# Designing a minibinder against riboflavin kinase from Desulfurococcaceae

The target was riboflavin kinase, the enzyme that turns riboflavin into FMN; the chain used may be one domain of it.

Target sequence: MYLVLRGEVVEGFGVGAKYVTMPSYNILLTELLDGVPYPGTLNIRINSTYEELVKNCTPSNIKSIVVGGEERGGFYYWFGEILGKENLWVLVTRPHLSKHEPDIIEVLAEENLREKLSLRNGSEITLKIYCGELTSSRK

Starting binder sequence: EDDRSISAEDFFKILFRLLEKARRRLESAGRRPSEKLEDLFRRVFREYERVMEDFEDSDDSDSERMAEFLEVLARLWQKLIREIKRLFR

The two are predicted to dock like this:
Amino acid sequence: MYLVLRGEVVEGFGVGAKYVTMPSYNILLTELLDGVPYPGTLNIRINSTYEELVKNCTPSNIKSIVVGGEERGGFYYWFGEILGKENLWVLVTRPHLSKHEPDIIEVLAEENLREKLSLRNGSEITLKIYCGELTSSRK
Amino acid sequence: EDDRSISAEDFFKILFRLLEKARRRLESAGRRPSEKLEDLFRRVFREYERVMEDFEDSDDSDSERMAEFLEVLARLWQKLIREIKRLFR
């Protein structure tokens, strides 16, 4: 089951690179993506909220990461694809402790999506997001 | 199963899977890991054994040893990623 949505690329505050590069998150995200993520996220404004997205398209949920006596916030995630000339496999995330507005989701991939797709703030993208628990069999 | 926290043990299992995938990809490309990369693999495994041994002896679910492991892992992971990228370039 999947959902298709359109979103607008927006400027982030650089926090995506921070969490993607932390060792505990990086290793987990590498496993989920089946590839080492580019150290950064593409921030996408959607026409609804991540709460509505969760209701309409069930994500996978990592509640928290507890390593080294420290509990770090988890995240919702969906496998997905950016649709275009060639579809690009991505991981769509919403960290539980995110300080972004509720209509922002974060997309990550092995490559720098802004460069690969020539995106800038205001660019529109189309996402196909897989609902429910999906193993990463596409790669 | 559905909603869960990622423990240190889960984390290490994931790390082992990723390291084995890297080795298989090198073999598929007609390459074998350099001595430096093999040494990095061994150091990660040795540190895991050291930490898990001490953790099993402790009633404390949070340990200073796990914090040390994360610091060591952070340094080794950066080196591992650089070496893997070098081999595919």

Every structure and every effect on binding described here was computed; none was measured.

## The site

The site combined three kinds of surface on the target. A helical stretch offered P23, S24, I27 and L28, with N26, T30 and E31 among them. Strands supplied N61, I62, S64, I65, V66 and V67. Loops added D34, V36, K63, G68 and G69. It was therefore largely greasy, with acids at E31 and D34 and exposed strand backbone.

The starting binder met it with three segments. Its N-terminal loop and first strand (D2 to I6) ran along the target's strand, with backbone hydrogen bonds from R4 to K63 and from I6 to S64 and V66. Helix 1 set F11, I14, L15 and L18 around I27, while R17 and K21 formed salt bridges with E31 and D34. Helix 3 brought M66 and L70 to V67, A74 to P23, W77 to N26 and I27, and I81 to V36.

## Step 1: D62T

The first replacement, D62T, lay in the loop just before helix 3. What it did to binding was, by prediction, leave it about as it was. D62 had no steady contact with the target, and T62 could not be placed with confidence. Losing a charge here probably mattered little because the side chain was not engaged. The starting binder remained the working design.

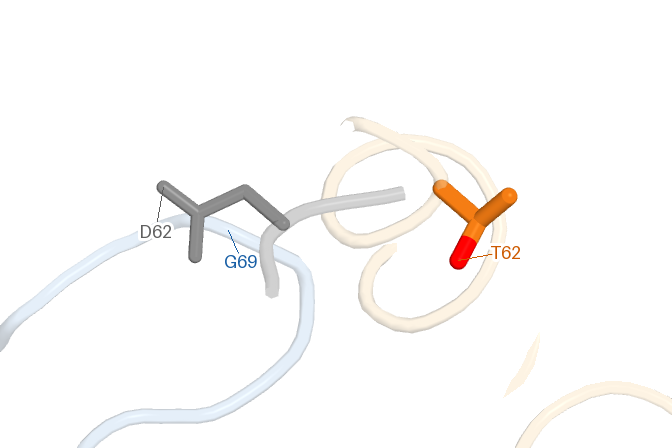
D62T laid onto the earlier design's pose, with the old side chain in gray, the new one in orange and target residue G69 in blue. Throughout, dashed lines are the polar contacts of just the one model drawn; some don't hold up in repeat predictions, and the text doesn't count them.

## Step 2: K21Q

K21Q changed a residue on helix 1. The interface with the target after K21Q was plausibly less stable. K21 had made a salt bridge with the target's D34; Q21 had no reliably predicted position. Glutamine is polar but uncharged, so the likely cost was the loss of that charge pairing. K21 was kept.

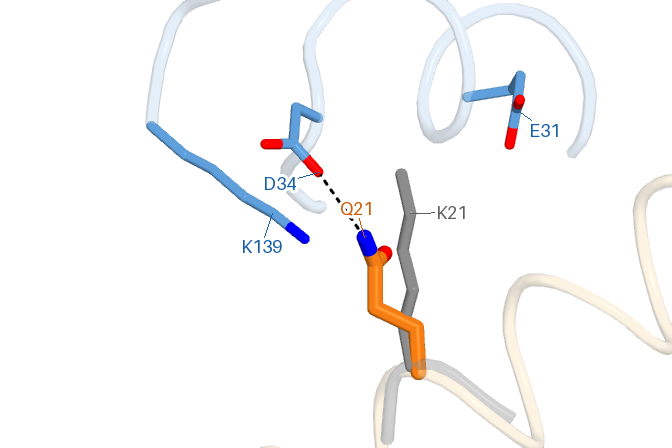
Close-up of K21Q with target residues E31, D34 and K139.

## Step 3: F11L

F11L, also on helix 1, exchanged an aromatic side chain for a smaller aliphatic one. The binder bearing it was predicted to stick to the target much better than the working design. Both side chains packed against S24 and I27, so the contacts do not explain the size of the gain. Leucine's smaller bulk may simply have suited the space better. F11L was carried forward.

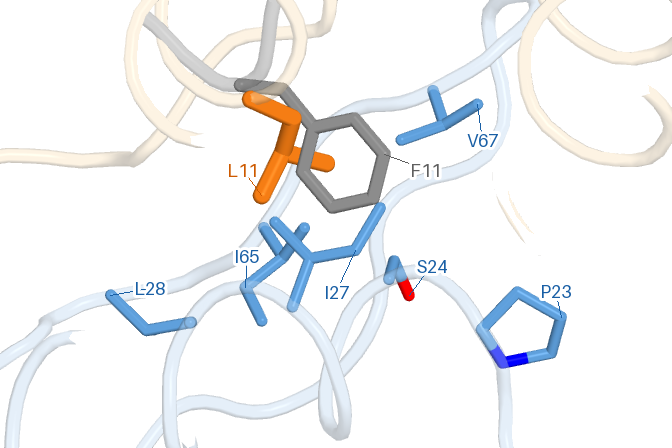
Close-up of F11L with target residues P23, S24, I27, L28, I65 and V67.

## Step 4: R4Q

R4Q fell on the binder's first strand. What it did to binding was, as modelled, leave it roughly unchanged. Residue 4 bonded to K63 backbone to backbone before and after, and a side-chain replacement can leave such a bond intact, which may be why little changed. The working design kept R4.

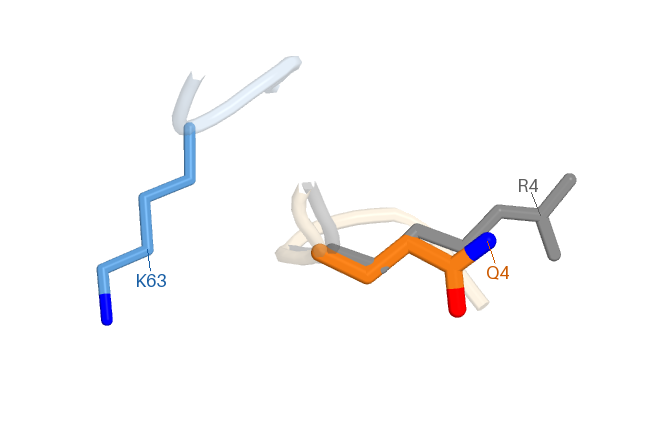
Close-up of R4Q with target residue K63.

## Step 5: D2N

D2N removed a negative charge from the N-terminal loop. The interface with the target after D2N was plausibly about as stable as before. D2 had sat near the target's E133, acid facing acid, while its backbone bonded to that of N61. N2 kept the backbone bond and packed against E133. Nearby, D3 gained packing on K63 and S5 lost its packing on S64. Easing the repulsion was apparently worth little overall. D2 stayed.

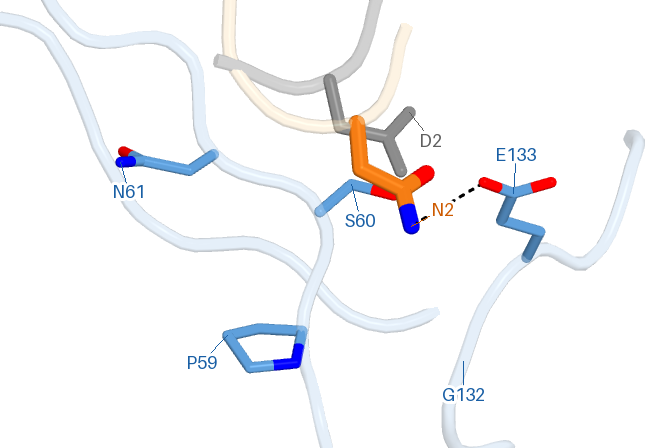
Close-up of D2N with target residues P59, S60, N61, G132 and E133.

## Step 6: E1L

E1L put a greasy side chain at the binder's first residue. The binder bearing it was predicted to stick to the target about as well as the working design. E1 had only grazed E133; L1 lightly touched L28, L32, N61 and I62 instead. The neighboring hydrogen bonds to N61 were rearranged, with D2 and D3 both taking part. Such light contacts probably added little. E1 was retained.

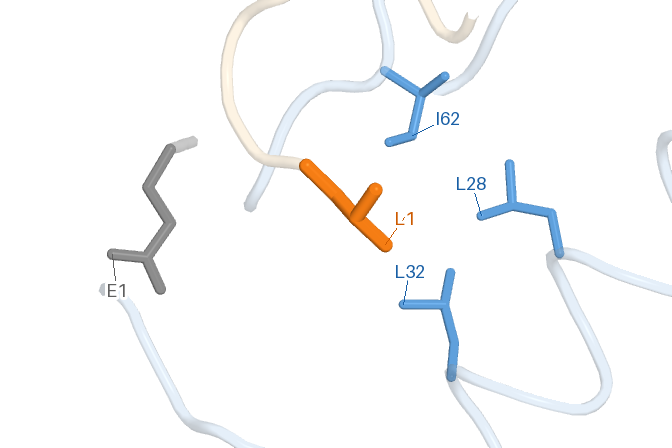
Close-up of E1L, the old binder laid onto the new pose, with target residues L28, L32 and I62.

## Step 7: L18A

L18A shortened a helix 1 side chain. What it did to binding, by prediction, was weaken it. L18 had packed against T30 and E31, whereas A18 made only slight contact with E31. The salt bridge between the binder's R17 and E31 disappeared too, as did the close approach of D2 to E133. Alanine was probably too small to fill leucine's place. L18 was kept.

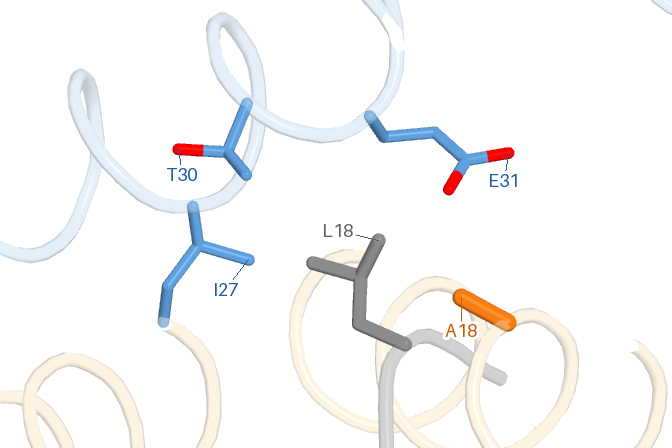
Close-up of L18A with target residues I27, T30 and E31.

## Step 8: L15N

L15N placed a polar amide on helix 1. The interface with the target after L15N was plausibly less stable. The contacts do not readily explain this: L15 had brushed I27 only lightly, while N15 packed against it, and the one loss elsewhere was S5's packing on S64. A polar group may have been a poor partner for greasy I27. The working design kept L15.

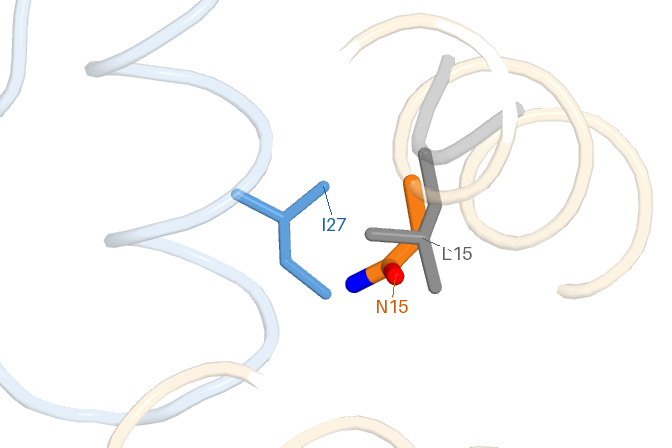
Close-up of L15N with target residue I27.

## Step 9: L11A and A67G

Two replacements were made together: L11A on helix 1 and A67G on helix 3. The binder bearing both was predicted to stick to the target worse than the working design. L11 had packed against S24 and I27, but A11 only skimmed I27. A67 had packed against V67, while G67 only grazed G68. Both side chains shrank and lost packing, a likely cause, though the pair cannot show which mattered more. Neither was adopted.

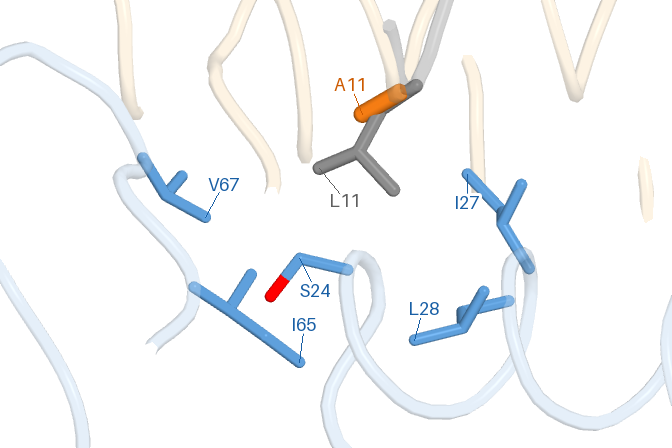
Close-up of L11A with target residues S24, I27, L28, I65 and V67.

## Step 10: K21Q

K21Q was tried on the working design that now carried L11. What it did to binding, as computed, was weaken it, the same direction as in the earlier background. The salt bridge to D34 was lost, and Q21 found no steady contact. L18 also lost its packing on E31, and D2 no longer sat close to E133. The missing positive charge again offers the simplest explanation. K21 stayed.

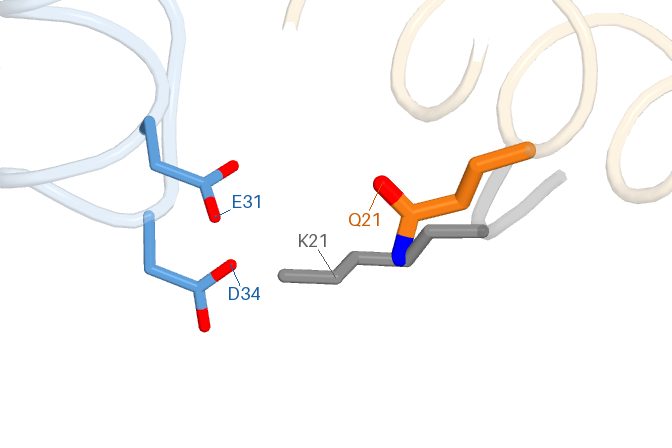
Close-up of K21Q with target residues E31 and D34.

## Step 11: A67M

A67M enlarged a small side chain on helix 3. The interface with the target after A67M was plausibly about as stable as before. A67 had packed against V67; M67 reached V66 and G69 instead. D3 gained packing on K63, but L70 lost its packing on V67. The larger side chain's new contacts may have been offset by that loss. A67 was retained.

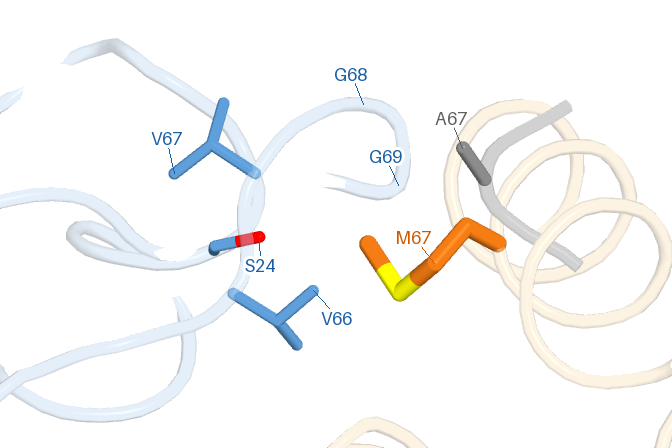
Close-up of A67M with target residues S24, V66, V67, G68 and G69.

## Step 12: L70Y

L70Y brought an aromatic ring with a hydroxyl to helix 3. The binder bearing it was predicted to stick to the target better than the working design. L70 had packed against V67; Y70 kept that contact and added G68. The binder's W77 also gained packing on P23 and N26, while S5 lost its packing on S64 and D2 moved out of E133's reach. Tyrosine's larger surface plausibly helped. L70Y joined the working design.

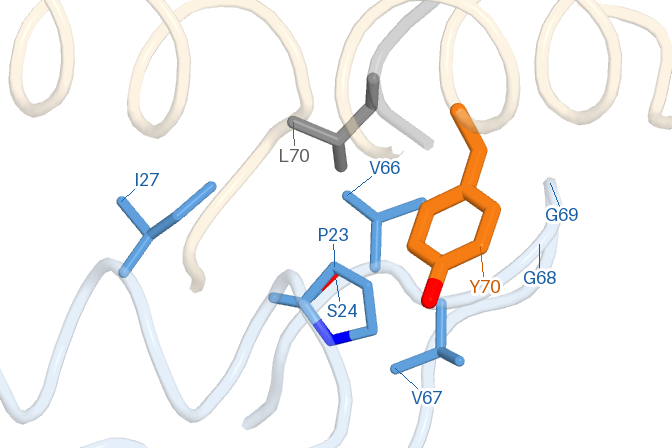
Close-up of L70Y with target residues P23, S24, I27, V66, V67, G68 and G69.

## Step 13: S63D and Y70F

S63D, near the start of helix 3, was combined with Y70F farther along it. What the pair did to binding was, by prediction, weaken it. S63 had lacked a steady contact, and D63 merely grazed G68. Y70 had packed against V67 and G68; F70 shifted to S24 and I27. Backbone bonding and packing were also reshuffled elsewhere, including loss of the R4 bond to N61. Loss of the tyrosine hydroxyl may have contributed, but the two effects cannot be separated. S63 and Y70 were kept.

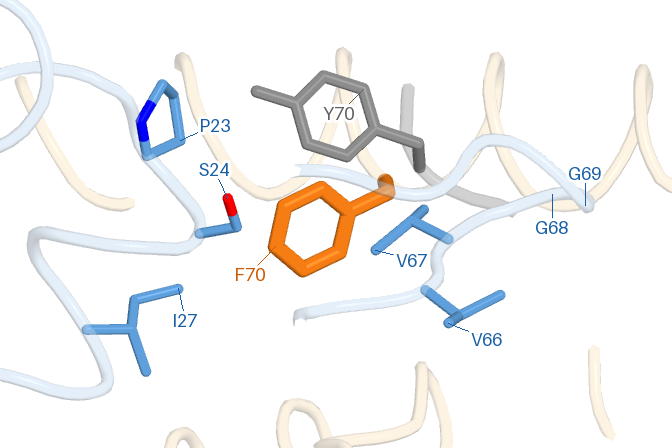
Close-up of Y70F with target residues P23, S24, I27, V66, V67, G68 and G69.

## Step 14: D3N

D3N replaced an acid in the N-terminal loop with its amide. The interface with the target after D3N was plausibly about as stable as before. Both versions hydrogen-bonded to N61, though packing moved from N61 to K63. Asparagine is close to aspartate in size and still polar, which may explain the small effect. D3 remained.

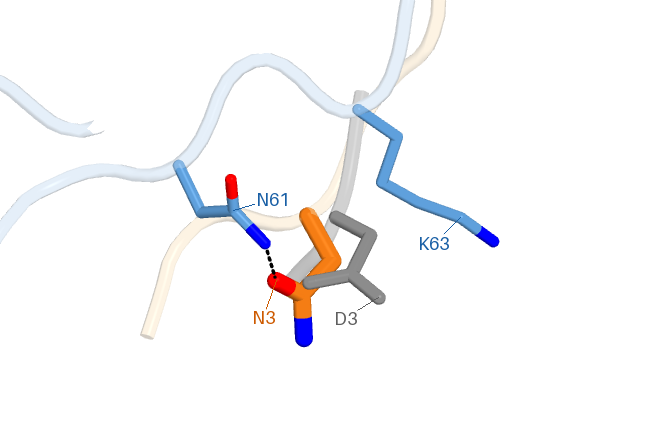
Close-up of D3N with target residues N61 and K63.

## Step 15: I14M

I14M exchanged a branched side chain on helix 1 for a longer, more flexible one. The binder bearing it was predicted to stick to the target worse than the working design. Both residues packed against I27, L28 and E31, so their own contacts do not account for the drop; L18's lost packing on E31 is the only other clue. Methionine's different shape may have fitted less well. I14 was kept.

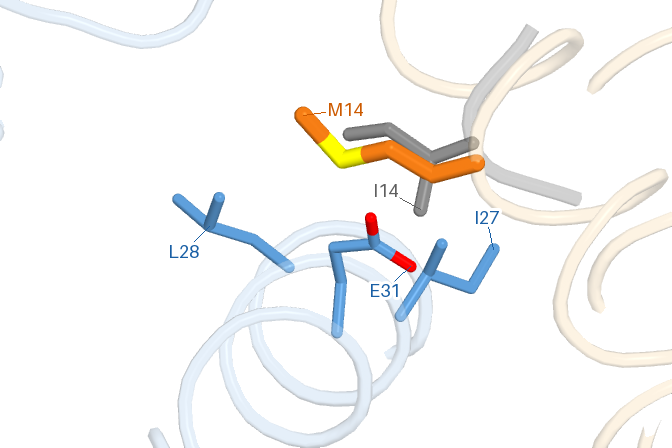
Close-up of I14M with target residues I27, L28 and E31.

## Step 16: I14N and L18N

I14N and L18N put two polar amides on helix 1 together. What they did to binding was, as modelled, weaken it severely. I14 had packed against I27, L28 and E31, and L18 against T30 and E31; neither asparagine could be placed reliably. Replacing two greasy side chains with polar ones probably undercut the packing here, but the shares of the two are unknown. Both were rejected.

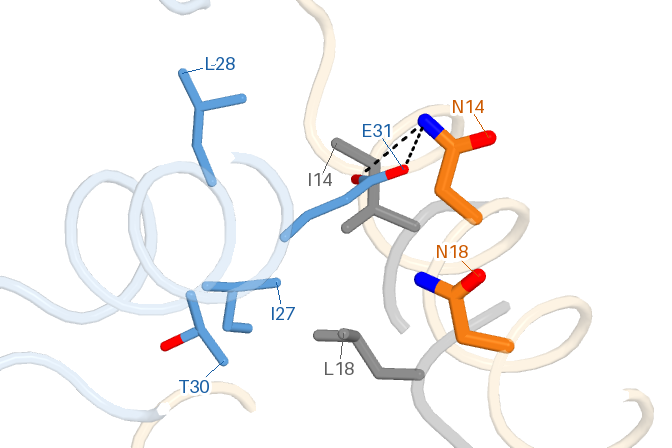
Close-up of I14N and L18N with target residues I27, L28, T30 and E31.

## Step 17: A8V and Q78M

A8V, at the start of helix 1, came together with Q78M on helix 3. The interface with the target after this pair was plausibly more stable. A8 had only skimmed V66, whereas V8 packed against it. Residue 78 had no steady target contact in either form, and Y70 gained packing on S24. Valine's added greasy surface is a reasonable explanation, but Q78M was not tested apart from it. Both entered the working design.

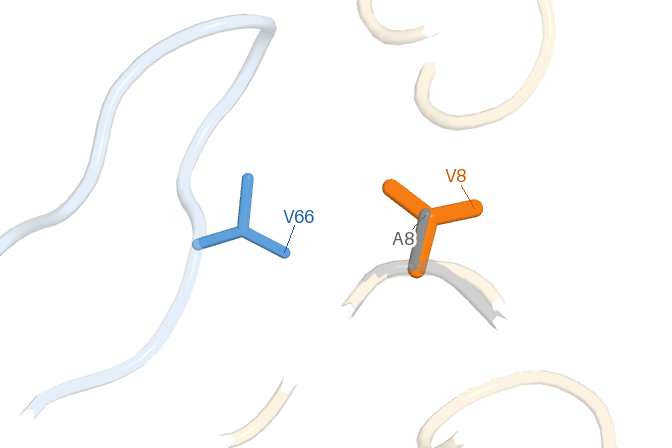
Close-up of A8V with target residue V66.

## Step 18: W77F

W77F exchanged one aromatic side chain on helix 3 for a smaller one. The binder bearing it was predicted to stick to the target far worse than the working design. W77 had hydrogen-bonded to N26 and packed against N26, I27 and T30; F77 kept only the packing on I27. Phenylalanine's side chain cannot form that hydrogen bond, a likely part of the cost. V8 and L11 also lost packing, on V66 and I27. W77 stayed.

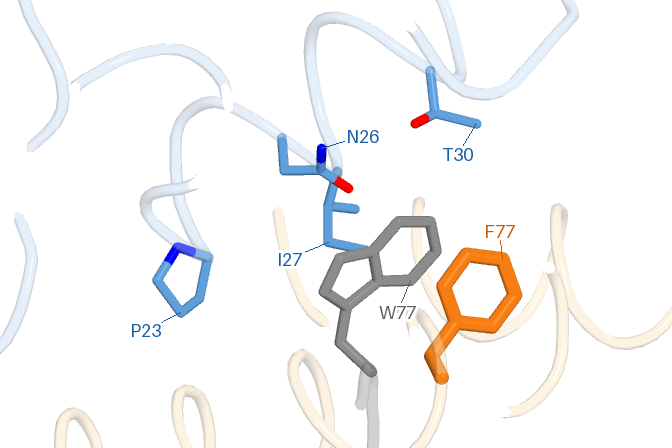
Close-up of W77F with target residues P23, N26, I27 and T30.

## The final design

The best design overall was the one reached with A8V and Q78M, which also carried F11L and L70Y. It was predicted to bind far better than the starting binder.

Final binder sequence: EDDRSISVEDLFKILFRLLEKARRRLESAGRRPSEKLEDLFRRVFREYERVMEDFEDSDDSDSERMAEFYEVLARLWMKLIREIKRLFR

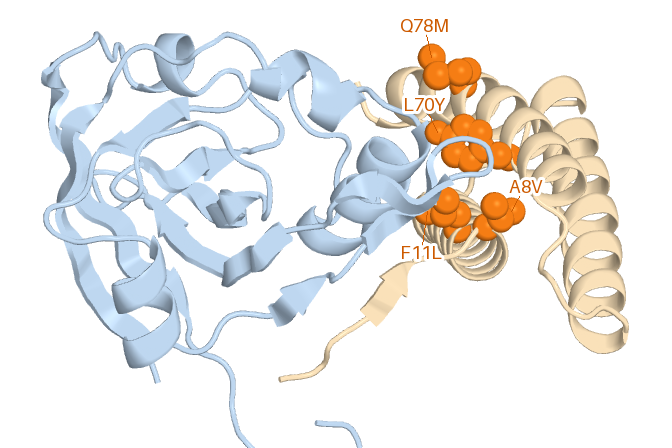
The whole final complex, with the target in pale blue, the binder in pale orange and the side chains that differ from the start as orange spheres.

## What this target wants from a binder

The predictions favor a greasy helix 1 face against I27 and its neighbors. Leucine was preferred to phenylalanine at position 11, and isoleucine to methionine at 14. Leucine was also preferred at 15 over asparagine and at 18 over alanine. Small or polar side chains are best avoided along this face, though the alanine at 11 and the asparagine at 14 were tried only alongside other replacements. At the edge of the same helix, position 21 favors a positive charge facing D34: losing it was unfavorable in two backgrounds.

On helix 3, tryptophan at 77 looks hardest to replace, since it pairs packing with a hydrogen bond to N26. Position 70 favors tyrosine over leucine against V67 and G68; phenylalanine there looked unfavorable, but only together with S63D. Position 67 tolerated methionine without gain. Valine at 8 is a promising partner for V66, with the caveat that it arrived with Q78M.

The N-terminal segment seems to work largely through its backbone, pairing with the target's strand around N61 to V66. Side-chain replacements at 1, 2, 3 and 4 changed little, so these positions appear free to vary, with little expected gain from the kinds of changes tried.